Q: Which surface of the target does this binder cover? The target is a DUF551 domain-containing protein from a marine sediment metagenome: MNECKWISADHLPPNVDYGWSDRVLICQFKPGDLHPMLLLASYNFPSGEWRSAMGIIENVTHWQPLPDYPREEGR

The binder is an antibody Fv that starts as: VH: EVQLVESGGGLVQPGGSLRLSCAASGFTFSISDMHWVRQAPGKGLEWVAYINVFVSVTSYADSVKGRFTISADTSKNTAYLQMNSLRAEDTAVYYCARQSIRGRPGGRGKMSDALAYWGQGTLVTVSS VL: DIQMTQSPSSLSASVGDRVTITCRASQSISNYLAWYQQKPGKAPKLLIYSASSLQSGVPSRFSGSRSGTDFTLTISSLQPEDFATYYCQQYYSMPWTFGQGTKVEIK

Computed backbone of the complex, before any changes:
């Protein structure tokens, strides 16, 4: 179970790189869908668009930060 | 340093099957956007398939839908292209490619970008 | 699907010439356009991304520009090593599509 909670897309991920958010996990849940579509995407603040490798993603409903990947060397 | 090494190409009869492998190193494979691009002898480049390794979302060119399956195994840092019901027109060099990740140091990357990293290609020949 | 129409199909030029290759998208693709160089027997090499940004390690004689849905790759002073085939490619949306290629031959 993911410990992070889904954040409504009414609240955008931080602008951390000259108008771009980091990549986050997004949820695309259209009316009538049985299951949401999950994608990795970044938000572009100048354009107001979510973009994945697949293209511009419409109807993003929720997002959450990517989990940290395991670190083999503790510090 | 990013490395992509394709393998599994060869000669196969029409209607046959073949599985290509793309061994990856030098980047975080588990969140990567991976592609297959092919080039028939003497012809141009044709995008074939895409996978995001983290969420297992895929996309395919119309010419291969229902016959080809892209997949990934994070334990082996390897992407695959399973090719079924092969036809003569599938004869091509098959390249594995990865979208570049651009963004601030220490971040998870921002938007994936153009195909900056390509393997050497592996030849698939479909002939009777 | 977005069609990428590339012209010319081939050209011959002398060392030192300015070479221009064009690519037209069938609809708006914003700046999500890449240019690749491919030499015989080799994998494609990324030259330009985001329509006009030069990839690391690519000589500055290569440049890209955009005007609406028209994109241009320019080689300001053709060198012998620039003999290759060049492809444009949209990565605005899937399916991703390439232009048919432009073969540049050195006289």
């Amino acid at each position: 179970m993911n410990e992070c909670k889904w954040i409504s897309a009414d609240h955008l991920p931080p602008n951390v790189d000259y108008g771009w958010s980091d990549r986050v996990l997004i949820c695309q849940f259209k009316p009538g869908d049985l299951h949401p579509m999950l994608l990795l995407a970044s938000y572009n603040f100048p354009s107001g668009e979510w973009r994945s490798a697949m293209g511009i993603i419409e109807n993003v409903t929720h997002w959450q930060p990517l989990p940290d990947y395991p670190r083999e060397e503790g510090r | 340093e990013v490395q992509l090494v394709e393998s599994g190409g060869g000669l196969v009869q029409p209607g046959g099957s073949l599985r290509l492998s793309c061994a990856a190193s030098g980047f975080t494979f588990s969140i990567s956007d991976m592609h297959w691009v092919r080039q028939a002898p003497g012809k141009g480049l044709e995008w074939v398939a895409y996978i995001n390794v983290f969420v297992s979302v895929t996309s395919y060119a119309d010419s291969v839908k229902g016959r080809f399956t892209i997949s990934a195994d994070t334990s082996k840092n390897t992407a695959y292209l399973q090719m079924n019901s092969l036809r003569a027109e599938d004869t091509a060099v098959y390249y594995c490619a990865r979208q570049s990740i651009r963004g601030r140091p220490g971040g998870r990357g921002k938007m994936s970008d153009a195909l900056a990293y390509w393997g050497q290609g592996t030849l698939v020949t479909v002939s009777s | 699907d977005i069609q990428m129409t590339q012209s010319p199909s081939s050209l011959s030029a002398s060392v030192g010439d300015r070479v221009t290759i064009t690519c037209r998208a069938s609809q708006s693709i914003s700046n999500y356009l890449a240019w690749y160089q491919q030499k015989p027997g080799k994998a494609p090499k990324l030259l330009i991304y985001s329509a006009s940004s030069l990839q690391s390690g690519v000589p500055s004689r290569f440049s890209g520009s955009r005007s609406g849905t028209d994109f241009t790759l320019t080689i300001s002073s053709l060198q012998p090593e620039d003999f290759a085939t060049y492809y444009c490619q949209q990565y605005y949306s899937m399916p991703w599509t390439f232009g048919q290629g432009t073969k540049v031959e050195i006289k």

A: It covers a hydrophobic strand patch at L38, L39 and L40, the stretch from R51 to I56, and a loop bearing D17, W20, D22 and R23. Target residues have no prefix, while H: and L: mark the binder's heavy and light chains, each numbered sequentially. All structures and binding outcomes here are computed, not measured.

Q: In CDR-H2, H:Y50 rests on A53 and M54, and H:N52 on L40. What happens to binding with H:Y50L and H:N52Q?

A: Predicted binding stays put, so the parent sequence, meaning the best so far, is unchanged. Leucine keeps both contacts, suggesting the ring is dispensable. Glutamine adds a hydrogen bond to the L40 backbone, without a net gain for the pair.

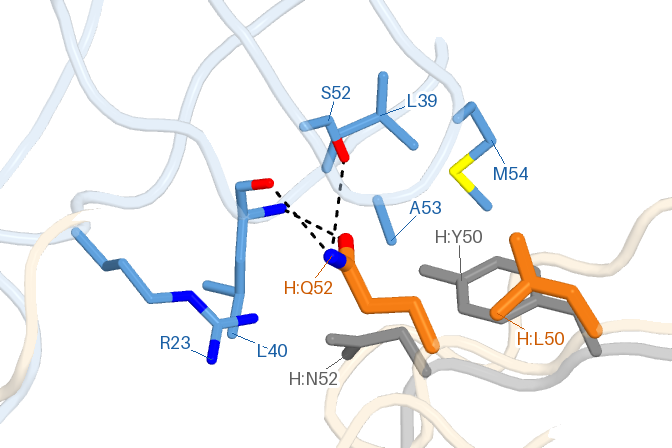
H:Y50L and H:N52Q near L40, A53 and M54, with old side chains gray, new ones orange and target residues blue. In every panel, a dashed line is a polar contact in that particular model; the text counts only contacts that most of the models share.

Q: H:D33 in CDR-H1 forms a salt bridge with R23 and touches A53, while H:F54 lies against L40 and L66. Does a variant with H:D33Q and H:F54L retain, exceed or fall short of the parent sequence's binding?

A: It falls far short in the prediction, with no reliable pose. Losing the charge opposite R23 is a plausible cause, though this variant cannot separate the two changes.

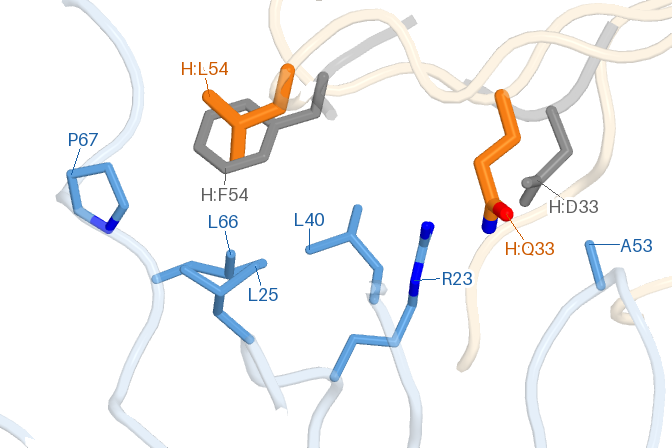
H:D33Q and H:F54L with R23, L40, A53 and L66.

Q: H:N52 touches L40, and L:Y32 touches R51. H:R108 in CDR-H3 pairs with D68 and hydrogen-bonds to R23 and P67. Are H:N52G, H:R108F and L:Y32K a good or bad idea?

A: A bad idea, as predicted binding drops sharply. No dependable pose emerges. The changes remove a salt bridge, strip a side chain from beside L40 and put a positive charge near R51, any of which could hurt.

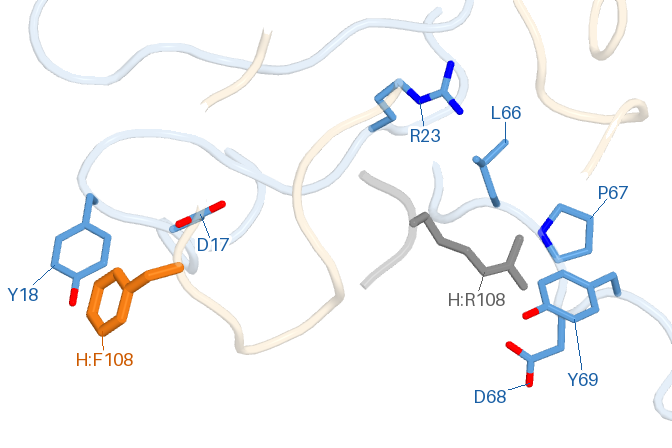
H:R108F laid onto the parent sequence's pose, near R23, P67 and D68.

Q: H:K110 in CDR-H3 makes a salt bridge with D17 and leans on W20. Does H:K110P improve recognition of the target?

A: Yes, modelled recognition improves, and H:K110P joins the parent sequence. Proline sits against D17 and W20, H:R102 takes over the salt bridge, and L:Y32 reaches W20. Proline may favor a loop shape that suits this surface.

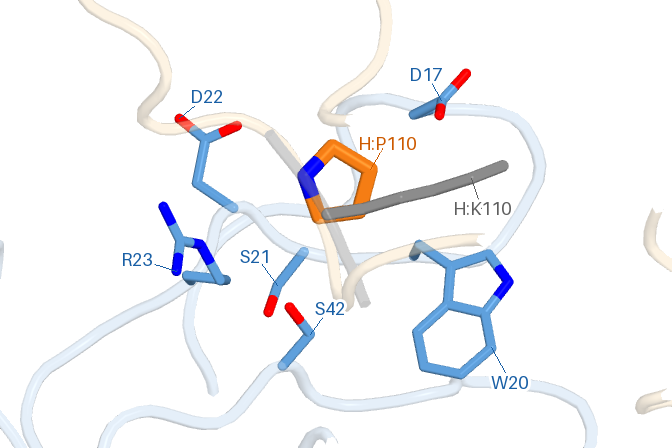
H:K110P beside D17 and W20.

Q: H:V55 in CDR-H2 contacts L38, and H:G106 grazes Y69. What do H:V55Q and H:G106L do to binding?

A: Predicted binding decreases greatly, and the binder has no clear placement. A longer polar side chain may fit the leucine patch poorly, or CDR-H3 may not accommodate leucine in place of its flexible glycine.

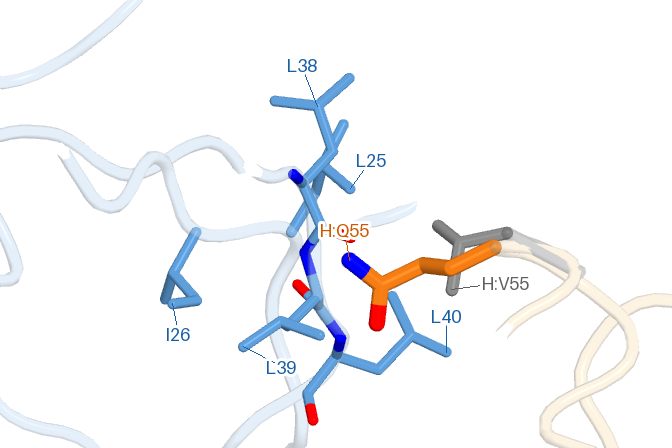
H:V55Q overlaid on the parent sequence's pose, near L38, L39 and L40.

Q: H:F54 now touches L25, L40, L66 and P67, and H:V55 touches L38. H:M111 meets S52 and bonds through its backbone to S42. How does a variant with H:F54N, H:V55Y and H:M111Y compare with the parent sequence?

A: Its computed binding falls far short. Without a trustworthy pose, the cause is an inference: asparagine gives up hydrophobic cover, and the two tyrosines may crowd the interface.

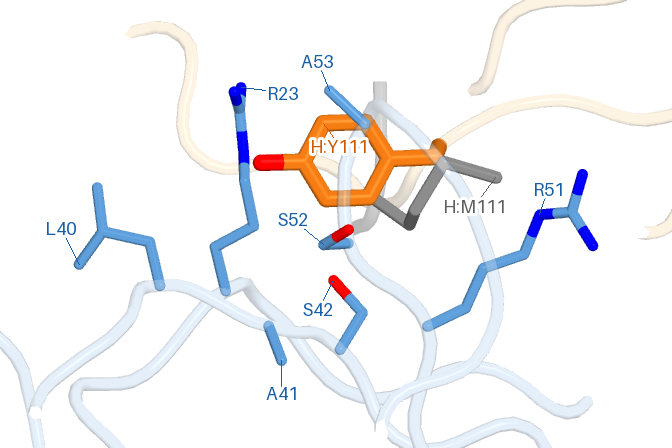
H:M111Y among S42, R51, S52 and A53.

Q: H:N52 touches L40, and H:M111 contacts S42 and S52. L:Y92 in CDR-L3 lies on I56, with a backbone hydrogen bond to R51. Good idea or bad to make H:N52Q, H:M111E and L:Y92F?

A: Good idea: predicted affinity rises, and all three carry forward. Glutamine touches L39 and L40 and bonds to the L40 backbone. Glutamate keeps the methionine's contacts and adds R23, whose charge may suit it, while phenylalanine preserves the tyrosine's contacts. L:Y32 also gains a hydrogen bond to R51. No single change can take the credit.

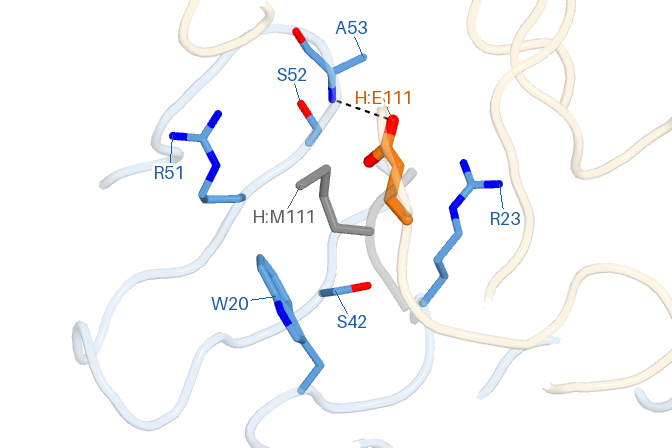
H:M111E with R23, S42 and S52.

Q: H:V55 sits against L38 and L39, and L:W96 touches A53 and bonds to its backbone. Do H:V55T and L:W96Y improve recognition?

A: Yes, predicted recognition improves, and both enter the parent sequence. Threonine is shaped like valine, tyrosine is another aromatic hydrogen-bond donor, and both keep the old contacts. Elsewhere, H:R108 loses a bond to R23, and H:E111 eases away from R23 and S52, so the contacts do not explain the gain.

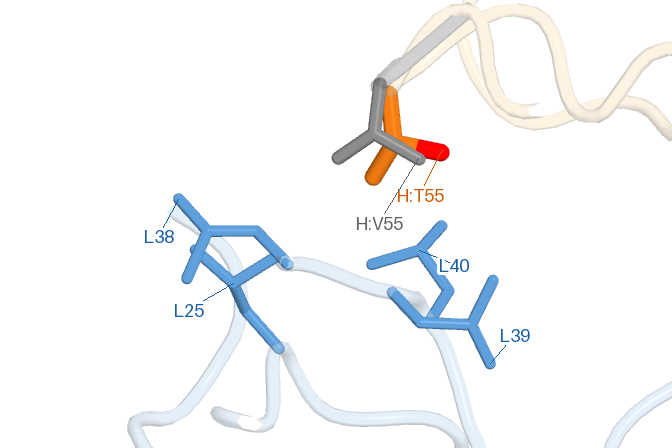
H:V55T against L38 and L39.

Q: H:D33 still has its salt bridge with R23. What happens with H:D33K?

A: Predicted binding decreases steeply, leaving no credible pose. Lysine probably turns attraction to R23 into repulsion. Together with the variant containing H:D33Q, this single change argues for an acid here.

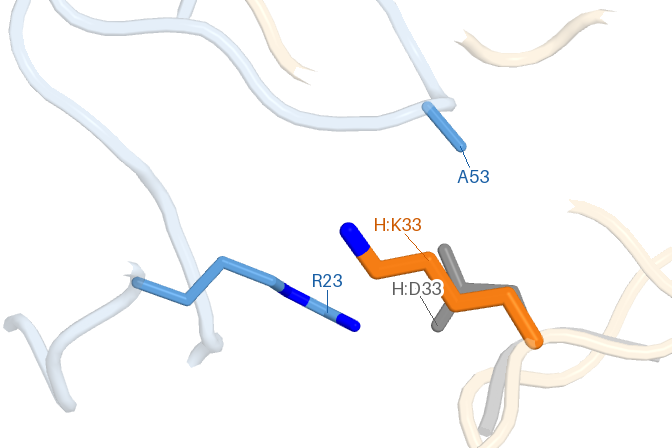
H:D33K placed on the parent sequence's pose, beside R23 and A53.

Q: H:Q52 contacts L39 and L40, H:E111 brushes W20, and L:Y96 bonds to A53. Does reverting them with H:Q52N, H:E111M and L:Y96W retain, exceed or fall short of current binding?

A: It falls short in the model, so the parent sequence stands. Methionine picks up S42, S52 and A53, but the hydrogen bonds to the L40 and A53 backbones disappear, as does the one from L:Y32 to R51. Those bonds may be worth more than the added packing.

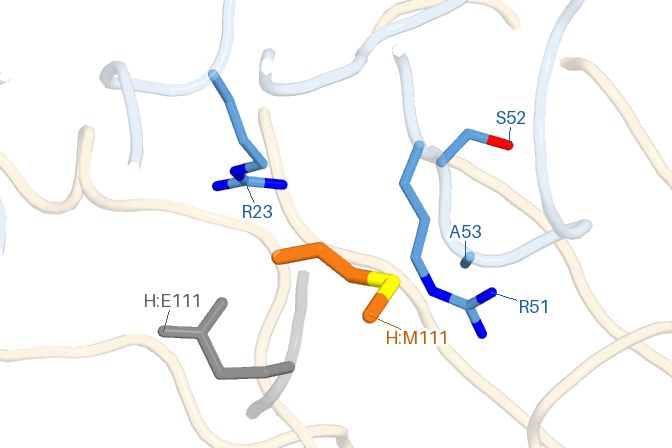
H:E111M near S52 and A53, with the earlier binder laid onto the new pose.

Q: L:Y32 in CDR-L1 lies against R51 and hydrogen-bonds to it. Is L:Y32F a good or bad idea?

A: Neither, really. Predicted binding holds steady, and tyrosine stays. Phenylalanine loses the hydrogen bond but touches both R51 and W20, so the hydroxyl appears dispensable.

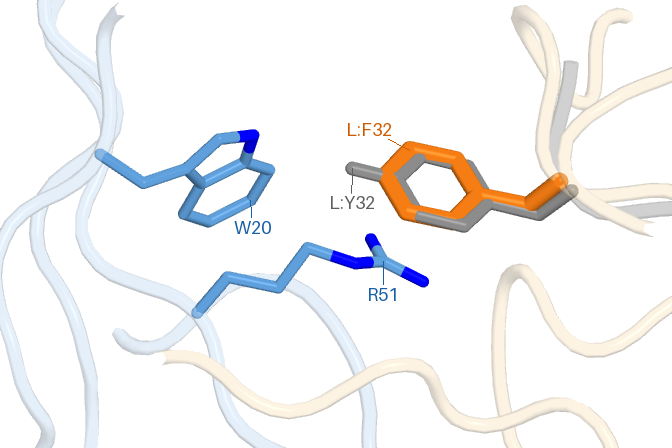
L:Y32F with W20 and R51.

Q: H:E111 only skims W20. Does H:E111D improve recognition?

A: No, computed recognition is about the same, and glutamate stays. Aspartate forms a salt bridge with R23 while H:R102 loses its own with D17, possibly an even trade.

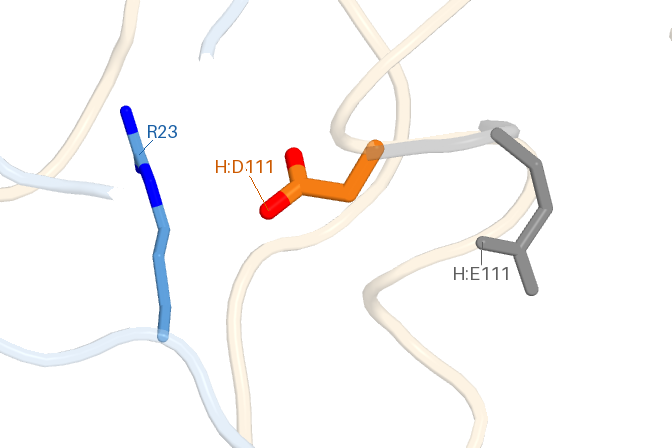
H:E111D beside R23, with the earlier binder superposed on the new pose.

Q: H:R104 pairs with D22, and H:R108 grazes D22 and R23. L:F92 touches I56 and bonds to R51. What happens with H:R104S, H:R108P and L:F92E?

A: Expected binding stays put, and the changes are not kept. The D22 salt bridge and the I56 packing go, and proline only brushes D17, suggesting that these side chains contribute little. The bond to R51 survives, as it uses the binder's backbone.

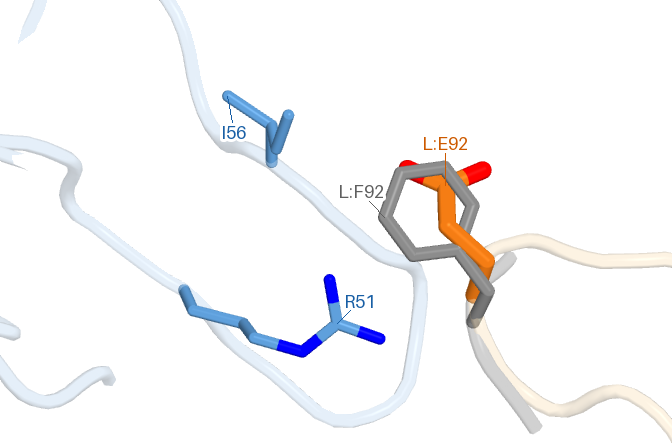
L:F92E near R51 and I56.

Q: H:Q52 and H:T55 together cover L38 to L40, and L:Y96 bonds to A53. Does a variant with H:Q52V, H:T55W and L:Y96G match, beat or trail the parent sequence?

A: It trails far behind in predicted binding, with no settled pose. Valine and glycine cannot make the side-chain hydrogen bonds to L40 and A53, and tryptophan may be too large for the threonine's place.

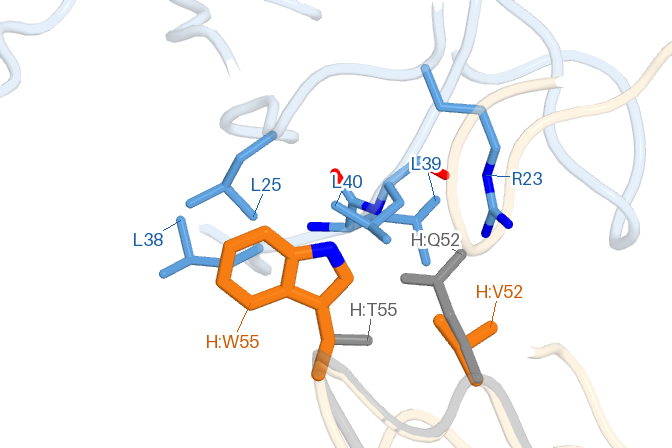
H:Q52V and H:T55W laid onto the parent sequence's pose, by L38, L39 and L40.

Q: H:F54 touches L40 and L66, H:P110 touches W20 and S42, and L:S93 skims M54 and G55. Good idea or bad to make H:F54L, H:P110F and L:S93N?

A: Neither, since modelled binding holds steady, and the parent sequence remains. Leucine keeps L40 but loses L66, phenylalanine meets D17 and W20, and asparagine stays peripheral. This tolerance points to H:D33Q as the likelier cause of the earlier loss alongside H:F54L.

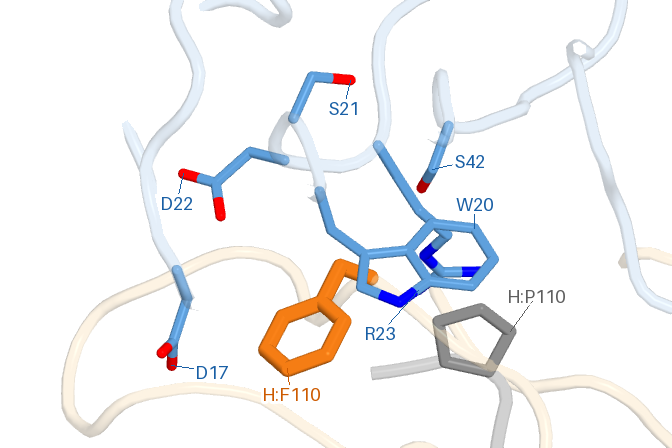
H:P110F near D17, W20 and S42, with the earlier binder overlaid on the new pose.

Q: H:G103 has no lasting target contact, and H:P110 rests on W20 and S42. Do H:G103P and H:P110K improve recognition?

A: No, predicted recognition is essentially unaffected, and neither is kept. Lysine finds no stable partner, while the new proline touches D17. That proline may compensate for the one removed, though the pair cannot establish it.

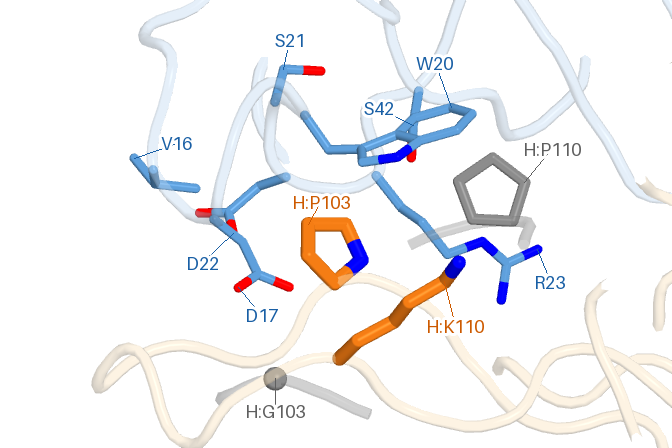
H:G103P and H:P110K near D17 and W20, with the earlier binder laid onto the new pose.

Q: H:G106 makes no consistent contact, and L:Y91 lightly touches R51 and A53. What happens with H:G106E and L:Y91A?

A: Predicted binding stays put, as does the parent sequence. Glutamate finds no partner and alanine remains a glancing contact, so both positions seem marginal. New backbone hydrogen bonds to R23 from H:G107, H:R108 and H:G109 bring no net benefit.

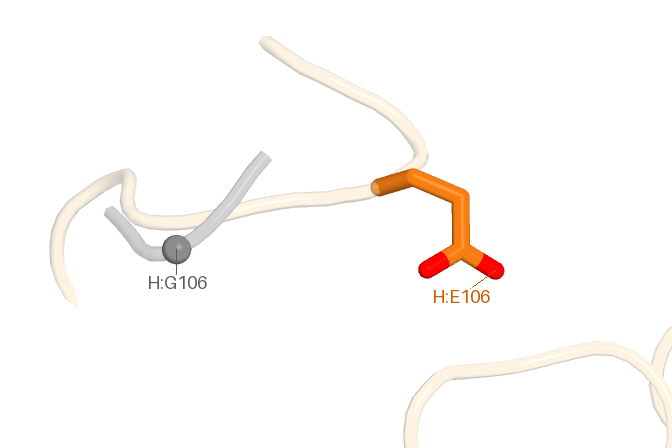
H:G106E, with the earlier binder on the new pose and no target residue close enough to draw.

Q: H:P110 contacts W20 and S42. Does H:P110V retain, exceed or fall short of the parent sequence's binding?

A: It retains it in the prediction, and proline stays. Valine touches D17, W20 and S21 and bonds through its backbone to S42, so proline's ring does not appear essential.

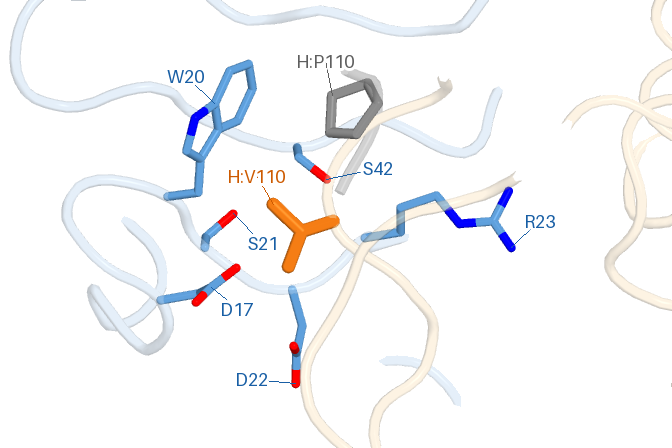
H:P110V among D17, W20, S21 and S42, with the earlier binder superposed on the new pose.

Q: Which sequence comes out best overall?

A: The one carrying H:N52Q, H:V55T, H:K110P, H:M111E, L:Y92F and L:W96Y: VH: EVQLVESGGGLVQPGGSLRLSCAASGFTFSISDMHWVRQAPGKGLEWVAYIQVFTSVTSYADSVKGRFTISADTSKNTAYLQMNSLRAEDTAVYYCARQSIRGRPGGRGPESDALAYWGQGTLVTVSS VL: DIQMTQSPSSLSASVGDRVTITCRASQSISNYLAWYQQKPGKAPKLLIYSASSLQSGVPSRFSGSRSGTDFTLTISSLQPEDFATYYCQQYFSMPYTFGQGTKVEIK

Its predicted binding is far better than the starting design's, with moderate confidence in the modelled interface.

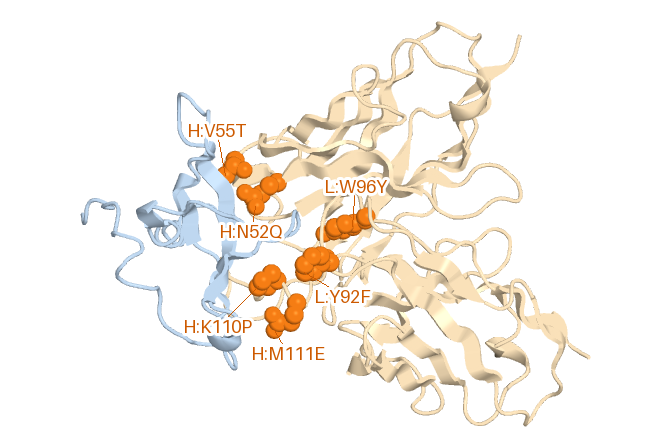
The whole final complex, with the target pale blue, the binder pale orange and side chains that differ from the start as orange spheres.

Q: What does this target want from a binder?

A: Most clearly, the predictions favor an acid at H:33, facing R23. Over the leucine patch, they favor glutamine at H:52 to reach the L40 backbone, a hydrophobic residue such as phenylalanine or leucine at H:54, and a compact one such as threonine at H:55. They also favor tyrosine at L:96, bonding to the A53 backbone. These preferences beyond H:33 come from combined changes, so they are less certain.

Proline, valine or phenylalanine serves at H:110 against W20, either acid at H:111, and tyrosine or phenylalanine at L:32 against R51. H:104, L:91 and L:92 look permissive.

The predictions argue against reversing the charge at H:33, and probably against neutralizing it. They also disfavor combinations that put a long or bulky side chain at H:55, or that give up the hydrogen bonds to both the L40 and A53 backbones.